Researcher: The target is a sulfurylase from Myxococcota, possibly a single domain of it.

Target sequence: MTASDADPYDLPPRVLAEVYDHARAEYPNECCGYLIGDGDDVEVVRCTNRQDELHATDPETFPRTARTAYQIAGRELLALVRSFDSDRPATIIYHSHPDVGAYFSEEDTRAALAAGYPVAYLVVDVRADRVAGAVLFVREGNRYVERRRFGPPPSA

Starting nanobody, numbered sequentially along the chain: QVQLQESGGGLVQAGESLRLSCAASGGTVSRYSMGWFRQAPGKEREFVASIIWGSDSTYAMDFVKGRFTISRDNSKNTLYLQMNSLKPEDTAVYYCAAVPVAIFPIFEDDFEYWGQGTQVTVSS

A model of the two together, with the target as the first chain:
């Protein structure tokens, strides 16, 4: 496949495997991170989910914990945002949904629209001892819609 | 390279008001987010309030809710913190901070540039 024919959402299996590993490692909390580059050069940047810190700072304003929300912040957020003008921009932000399936919630939509990043969102369906798959969502107007679906990791 | 200079600190009595200013120089801040932190003696620096400059969206911590107002003056490239109904617990060095991205910053490590601080002392 040449670079001119590449589907930017045709993720290499090694990239999906790393995202899935991250989701399993953080269960029962949401994981988060982003993908930089394109084609065969796509790499995973794992981030720390800082939602519990946000919750602890102001629980009334931020009632959700890392079990049901994610927050990229600090130097990791700065690197993400600055990547958009770099030669290896972030194109996908990912996070996981422990035990609730890979859908794009009203809260996910509000956060994504408010941020306005030029990215698609990959949501991983993670369960206690497996990943059930993932769904990629892209912006259409004021909504995010399913663009691509990925199965669970291969069995041996 | 934005440089930040705080001013307006001083000694006041409990119940009085004070306005802090943070003048930004060395560039425009139209694409920045900015905020105020404070540090009392022996304490860690804590977030007070922040603003996304372009959208004029603001957030302030609960312990100052209704008493402190963050605002900005686009023409003067200046951030303000209006502090009303001051309490001795508000005694601290107040720092202005900025980051050249339109994020909604709350954490100390969300910010890249820092002022030198201005002392606010509230006597009982």
């Amino acid at each position: 496949m040449t670079a001119s024919d590449a589907d930017p959402y045709d993720l290499p299996p090694r990239v999906l495997a790393e995202v899935y590993d991250h989701a399993r490692a953080e269960y029962p909390n949401e994981c988060c991170g982003y993908l930089i580059g394109d084609g065969d050069d796509v790499e995973v940047v794992r981030c720390t989910n800082r939602q519990d810190e946000l919750h602890a700072t102001d629980p009334e304003t931020f009632p959700r914990t890392a079990r049901t929300a994610y927050q990229i912040a600090g130097r990791e957020l700065l690197a993400l945002v600055r990547s958009f003008d770099s030669d290896r921009p972030a194109t996908i932000i990912y996070h996981s949904h422990p035990d609730v399936g890979a859908y794009f919630s009203e809260e996910d939509t509000r956060a994504a629209l408010a941020a306005g990043y030029p990215v698609a969102y990959l949501v991983v369906d993670v369960r206690a001892d497996r990943v059930a798959g993932a769904v990629l969502f892209v912006r259409e107007g004021n909504r995010y819609v399913e663009r691509r679906r990925f199965g669970p990791p291969p069995s041996a | 390279q934005v440089q930040l200079q705080e001013s307006g600190g001083g000694l006041v009595q409990a119940g009085e008001s004070l306005r802090l200013s943070c003048a930004a120089s060395g560039g425009t801040v139209s694409r920045y987010s900015m905020g105020w932190f404070r540090q009392a003696p022996g304490k860690e620096r804590e977030f007070v309030a922040s603003i996304i400059w372009g959208s004029d969206s603001t957030y302030a911590m609960d312990f100052v809710k209704g008493r402190f107002t963050i605002s900005r003056d686009n023409s003067k490239n200046t951030l303000y913190l209006q502090m009303n109904s001051l309490k001795p617990e508000d005694t601290a060095v107040y720092y202005c901070a900025a980051v050249p991205v339109a994020i909604f910053p709350i954490f100390e490590d969300d910010f890249e540039y820092w002022g030198q601080g201005t002392q606010v002392t509230v006597s009982s």

Modeller: All structures and outcomes here are computed, so anything said about binding is a prediction and not a measurement.

Researcher: The first round makes Val99→Ile, Pro100→Lys, Ile106→Phe and Phe107→Tyr in the nanobody's CDR3. How does it fare?

Modeller: It scores far below the starting design. Originally, Val99 rests on target Leu78, Pro100 grazes target Arg82, and Ile106 and Phe107 cover the patch around target Leu54. The variant has no reliable pose. Added bulk, or a lysine near an arginine, could be responsible, but these can't be separated.

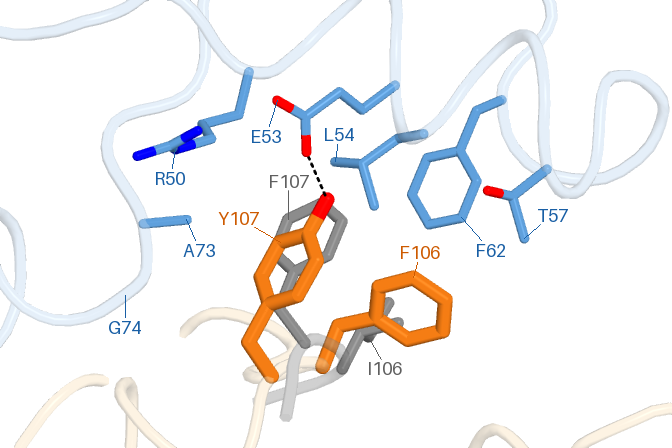
Phe107→Tyr and Ile106→Phe near target Arg50, Glu53, Leu54 and Phe62, with old side chains gray, new ones orange and target residues blue. These views use one predicted model apiece and draw its polar contacts as dashes; the text goes by what most predictions agree on, which may be fewer bonds.

Researcher: What about Glu112→Met alone, also in CDR3?

Modeller: That is predicted to weaken binding. Glu112 forms a salt bridge with target Arg82, which neutral methionine cannot do, and the model no longer places the nanobody with confidence. The charge pair probably matters.

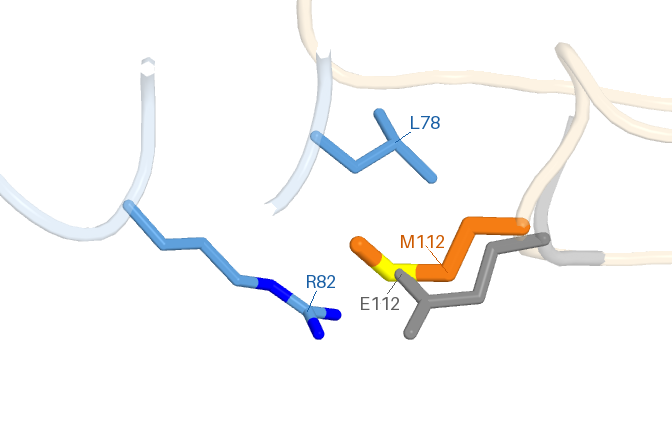
Glu112→Met beside target Leu78 and Arg82.

Researcher: And Glu112→Asp?

Modeller: It also scores below the starting design, although the salt bridge to target Arg82 survives. Aspartate is one carbon shorter and may reach less comfortably in this setting, but the contacts don't explain the drop.

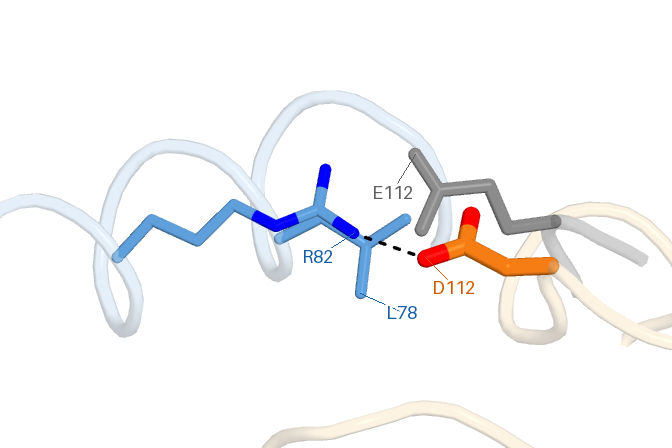
Glu112→Asp beside target Leu78 and Arg82.

Researcher: How do Phe107→Pro, Asp109→Glu and Asp110→Glu do together?

Modeller: They are computed to be strongly unfavorable. Phe107 lies against target Arg50, Glu53, Leu54 and Ala73. Asp109 pairs with target Arg50, and Asp110 hydrogen-bonds to the backbone of target Gly74. No dependable pose remains. Proline removes the aromatic ring and constrains the loop, while the longer acids may fit their partners differently.

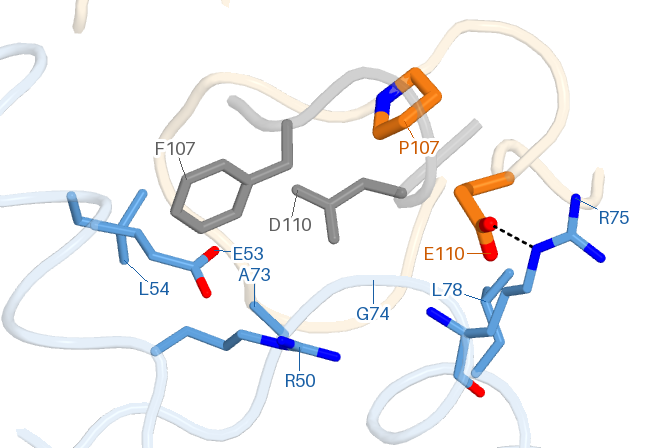
Asp110→Glu and Phe107→Pro near target Arg50, Leu54, Ala73 and Gly74.

Researcher: Next is Tyr59→Ser in CDR2, with Val99→Trp and Phe107→Ile.

Modeller: That set scores far below the starting design. Tyr59 hydrogen-bonds to target Asp58 and leans on target Thr61 and Phe62, a span serine is unlikely to cover. Phe107 loses its ring too, and tryptophan may crowd target Leu78. With the pose uncertain, these remain inferences.

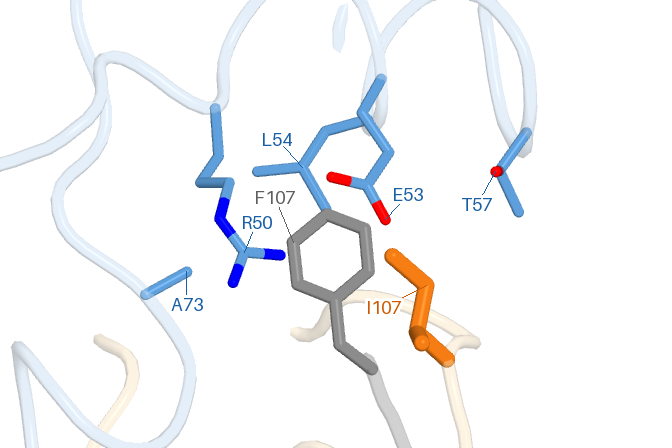
Phe107→Ile near target Arg50, Glu53, Leu54 and Ala73.

Researcher: What comes of Ile106→Arg, Phe107→Tyr, Asp109→Gly and Asp110→Ser?

Modeller: They are predicted to weaken binding greatly, and no credible pose emerges. Ile106 sits against target Leu54 and Phe62, a hydrophobic spot that should suit arginine poorly. Both aspartates go as well, including the partner of target Arg50. The starting design remains the current lead.

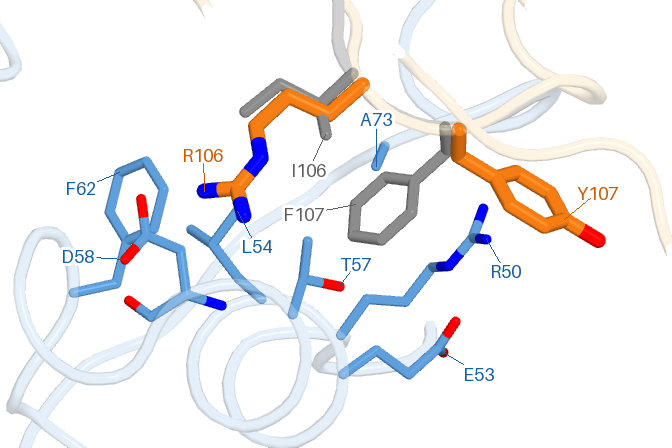
Phe107→Tyr and Ile106→Arg, overlaid on the earlier design's pose, near target Glu53, Leu54, Asp58 and Phe62.

Researcher: And Val99→Ser, Phe104→Ile and Glu112→Asp, all in CDR3?

Modeller: This combination is predicted to be helpful and becomes the current lead. Ser99 only brushes target Leu78, while the nanobody's Pro100 and Asp112 now pack against it, and Asp112 keeps the bridge to target Arg82. Nanobody Val101 shifts from target Val81 to Leu77. Position 104 makes no lasting contact either way.

Since Glu112→Asp scores lower alone, the gain seems to need at least one of the other mutations. Perhaps the smaller serine lets its neighbors settle around target Leu78.

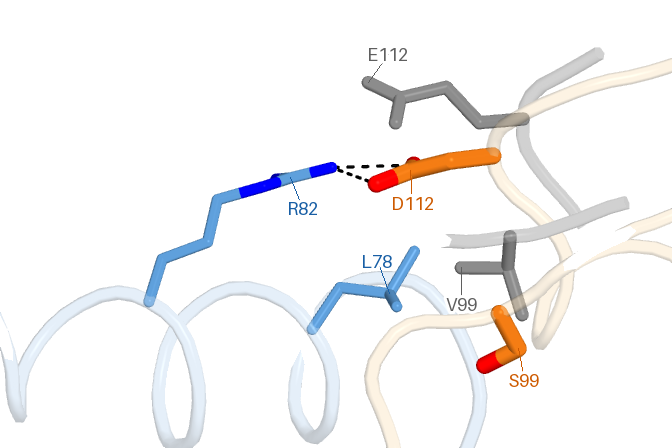
Glu112→Asp and Val99→Ser beside target Leu78 and Arg82.

Researcher: From that lead, what do Val101→Glu, Asp109→Glu and Asp112→Ser do?

Modeller: They are computed to be very unfavorable, leaving no trustworthy pose. Glutamate puts a charge where Val101 meets the hydrophobic target Leu77. Serine cannot keep the salt bridge to target Arg82, and the acid facing target Arg50 grows longer. Any of these may contribute.

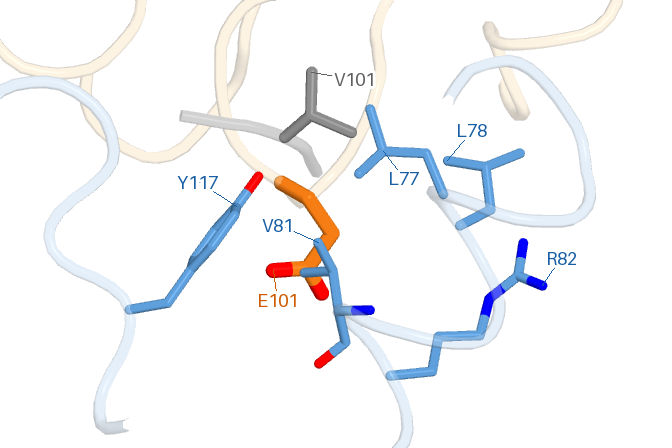
Val101→Glu, overlaid on the earlier design's pose, near target Leu77, Leu78, Val81 and Tyr117.

Researcher: How about Arg31→Ser in CDR1, with Asp110→Gly and Asp112→Asn?

Modeller: The variant scores far below the current lead. Gly110 loses the hydrogen bond to target Gly74. Asn112 merely grazes target Arg82, without the salt bridge or the packing on target Leu78. Position 31 has no steady contact before or after. Nanobody Asp109 gains hydrogen bonds to the backbone of target Arg75, but these apparently don't make up for the losses.

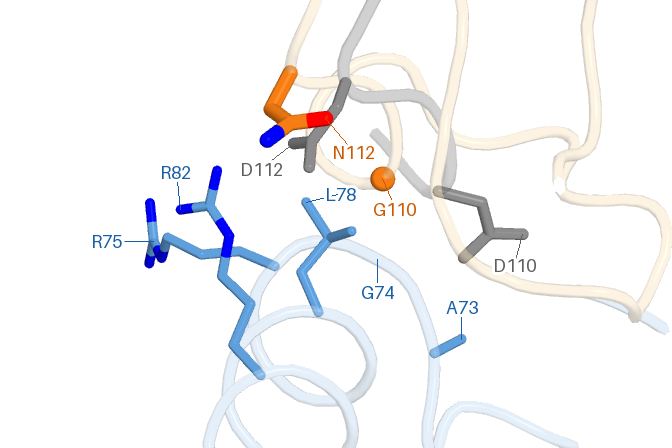
Asp110→Gly and Asp112→Asn near target Gly74, Arg75, Leu78 and Arg82.

Researcher: Then Pro100→Ser, Val101→Tyr and Asp112→Arg?

Modeller: These are predicted to be very harmful. Pro100 and Val101 supply compact nonpolar contacts with target Leu78 and Leu77, and one becomes polar while the other becomes bulky. Arg112 would also face target Arg82 with a like charge. The model finds no convincing pose, so the share of each is unknown.

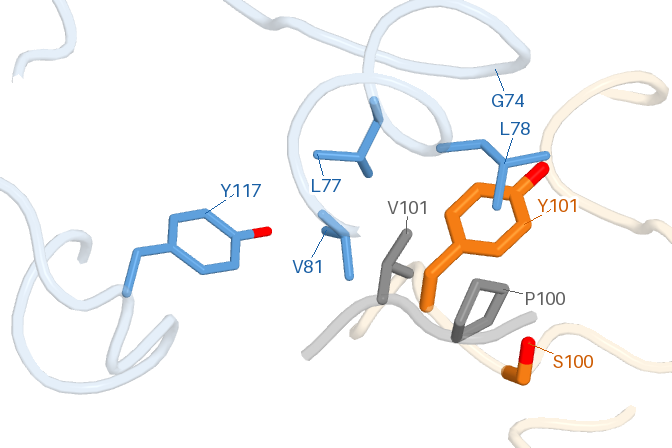
Val101→Tyr and Pro100→Ser near target Leu77, Leu78 and Val81.

Researcher: What does Val29→Leu in CDR1 do by itself?

Modeller: It is predicted to strengthen binding and is carried forward into the current lead. Neither side chain keeps a contact with the target, so the interface offers no explanation. Leucine might improve the nanobody's own packing and support its loops.

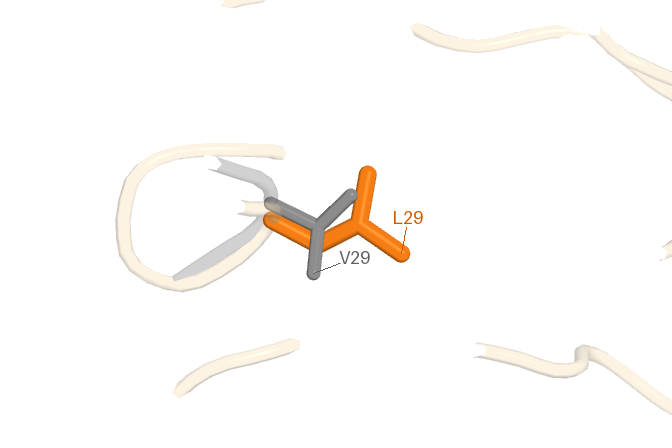
Val29→Leu, with no target residue close enough to be drawn.

Researcher: What about Gly54→Ser in CDR2, plus Pro105→Leu, Phe111→Tyr and Tyr113→Thr in CDR3?

Modeller: The group scores above the current lead and replaces it. None of the four positions had a steady target contact. Now Leu105 lightly touches target Leu77 and Tyr111 skims target Leu78, while Ser54 and Thr113 still have none.

Elsewhere in the nanobody, Val101 regains target Val81, Ile103 leaves target Leu77, and Asp62 is no longer close to the like-charged target Glu60. A modest repositioning may explain the gain, but no single mutation can be credited.

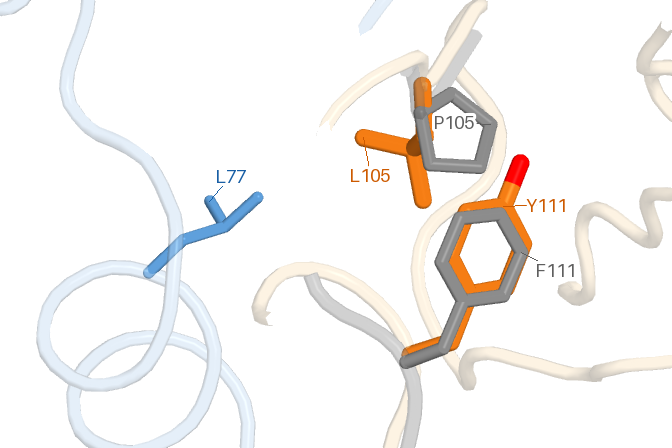
Pro105→Leu and Phe111→Tyr near target Leu77.

Researcher: And Ser99→Asn alone?

Modeller: It is computed to be strongly unfavorable. Like serine, asparagine only brushes target Leu78, and it also grazes target Leu77. However, nanobody Val101 loses its packing on that leucine. The larger polar amide may disturb how the loop sits on this hydrophobic patch.

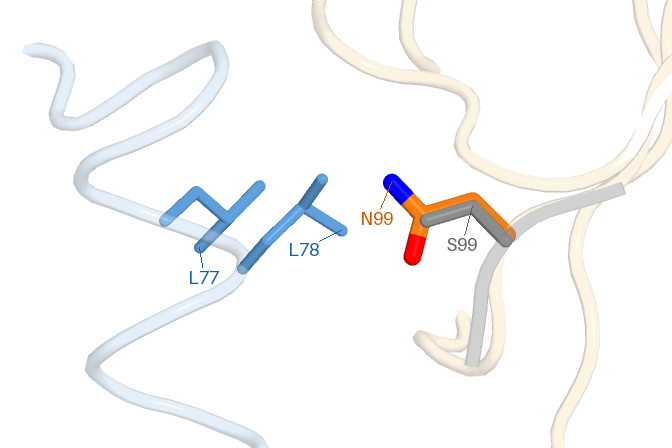
Ser99→Asn beside target Leu77 and Leu78.

Researcher: How do Val101→Ser, Asp109→Glu and Asp110→Glu compare?

Modeller: They score below the current lead. Ser101 trades packing on target Leu77 and Val81 for a hydrogen bond to target Tyr117. Glu109 lies against target Gly74 and Arg75 but loses the bridge to Arg50. Glu110 keeps the backbone hydrogen bond to target Gly74 and adds packing on Ala73, Gly74 and Leu77. The new contacts seem to be worth less than those given up.

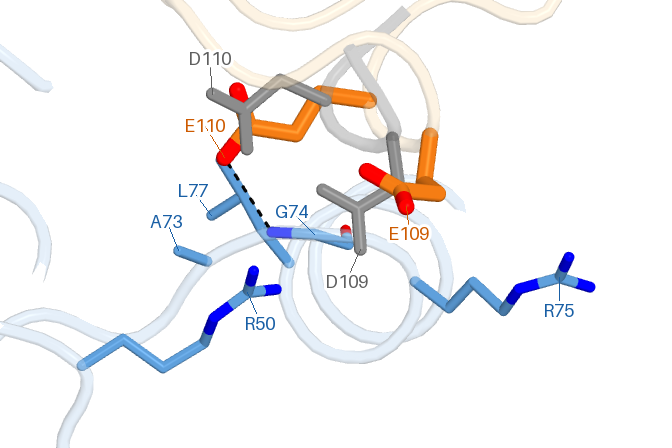
Asp110→Glu and Asp109→Glu near target Arg50, Gly74, Arg75 and Leu77.

Researcher: What happens with Leu105→Val, Ile106→Met, Phe107→Leu and Asp109→Leu?

Modeller: Binding is predicted to weaken sharply. Position 105 still just grazes target Leu77, but Met106 moves from target Leu54 and Thr57 to Phe62. Leu107 loses target Leu54 and makes only faint contact with Arg50, Glu53 and Ala73. Leu109 stays on target Gly74 without the salt bridge to Arg50. Hydrophobic character alone appears insufficient here without the matching shape and charge.

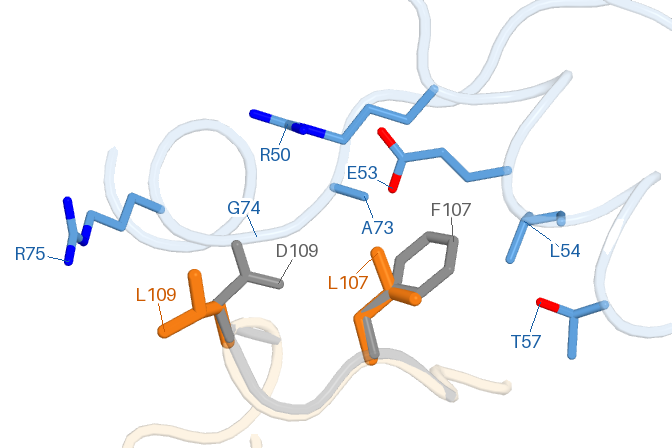
Phe107→Leu and Asp109→Leu near target Arg50, Glu53, Leu54 and Gly74.

Researcher: And Ile103→Val, Phe107→Leu, Asp109→Glu and Asp110→Pro?

Modeller: That variant falls far below the current lead. Position 103 stays on target Ala115, and this time Glu109 keeps the bridge to target Arg50. But Leu107 holds only target Leu54, and Pro110 rests on target Gly74 without the hydrogen bond.

In the nanobody, Asp112 also slips off target Leu78 and Asp62 approaches target Glu60 again. Extra packing by Val101 on target Leu78 and Ile106 on target Phe62 evidently doesn't compensate.

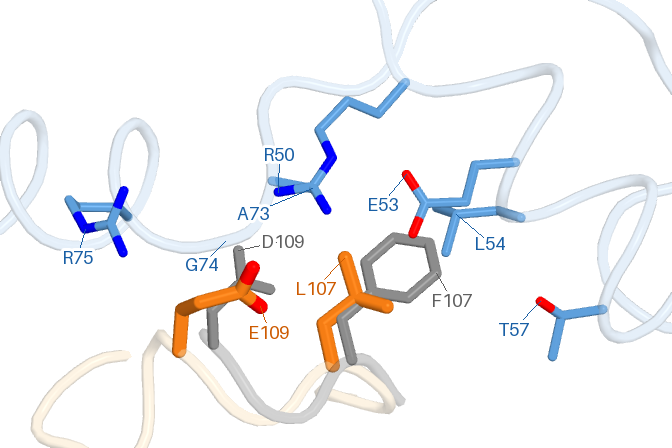
Phe107→Leu and Asp109→Glu near target Arg50, Leu54, Gly74 and Arg75.

Researcher: How about Ile103→Val, Phe107→Asp and Asp112→Leu?

Modeller: They are predicted to be highly harmful, and the pose becomes uncertain. Besides trimming the side chain on target Ala115, they replace the ring with an acid near target Glu53 and Leu54 and remove the charge facing target Arg82. The latter two are the likelier causes, though neither is isolated.

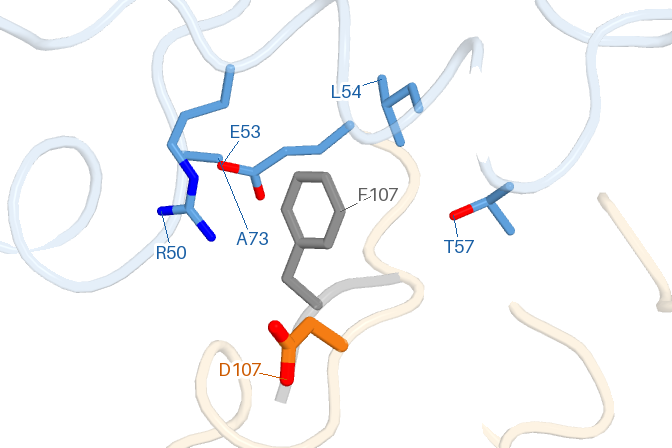
Phe107→Asp near target Arg50, Glu53, Leu54 and Ala73.

Researcher: Which design comes out best overall?

Modeller: The current lead, which scores far above the start and has a confidently predicted interface. It carries Val29→Leu, Gly54→Ser, Val99→Ser, Phe104→Ile, Pro105→Leu, Phe111→Tyr, Glu112→Asp and Tyr113→Thr.

Its sequence is: QVQLQESGGGLVQAGESLRLSCAASGGTLSRYSMGWFRQAPGKEREFVASIIWSSDSTYAMDFVKGRFTISRDNSKNTLYLQMNSLKPEDTAVYYCAASPVAIILIFEDDYDTWGQGTQVTVSS

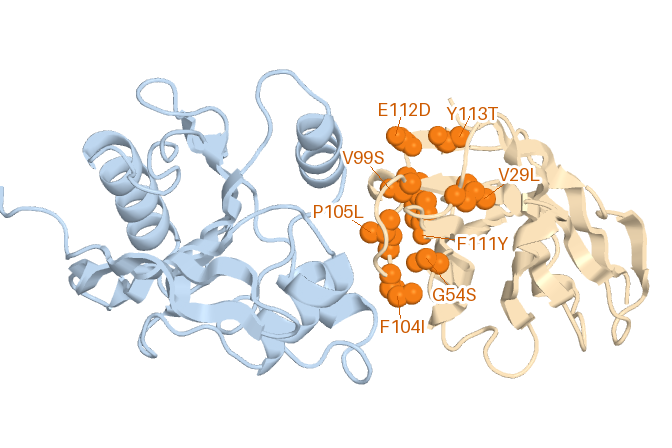
The whole final complex, with the target pale blue, the nanobody pale orange and side chains that differ from the start as orange spheres.

Researcher: So what does this target want from a binder?

Modeller: The predictions favor a CDR3 that combines nonpolar packing with well-placed acids. Phe107 covers target Arg50, Glu53, Leu54 and Ala73, with Ile106 beside it on target Leu54 and Thr57. Compact Pro100 and Val101 cover target Leu77, Leu78 and Val81, and Ile103 meets target Ala115. At position 99, serine is favored over asparagine.

Among the acids, Asp109 pairs with target Arg50, Asp110 bonds to the backbone of target Gly74, and Asp112 pairs with target Arg82, though its advantage over glutamate is unproven. Outside CDR3, Tyr59 engages target Asp58, Thr61 and Phe62, and framework Met61 rests on target Thr57.

The predictions argue against replacing Phe107, neutralizing those acids, or putting charge or bulk against the target's leucines, although most of that evidence comes from combined mutations. They favor keeping those contacts while varying positions that have little or no contact with the target, as with Val29→Leu.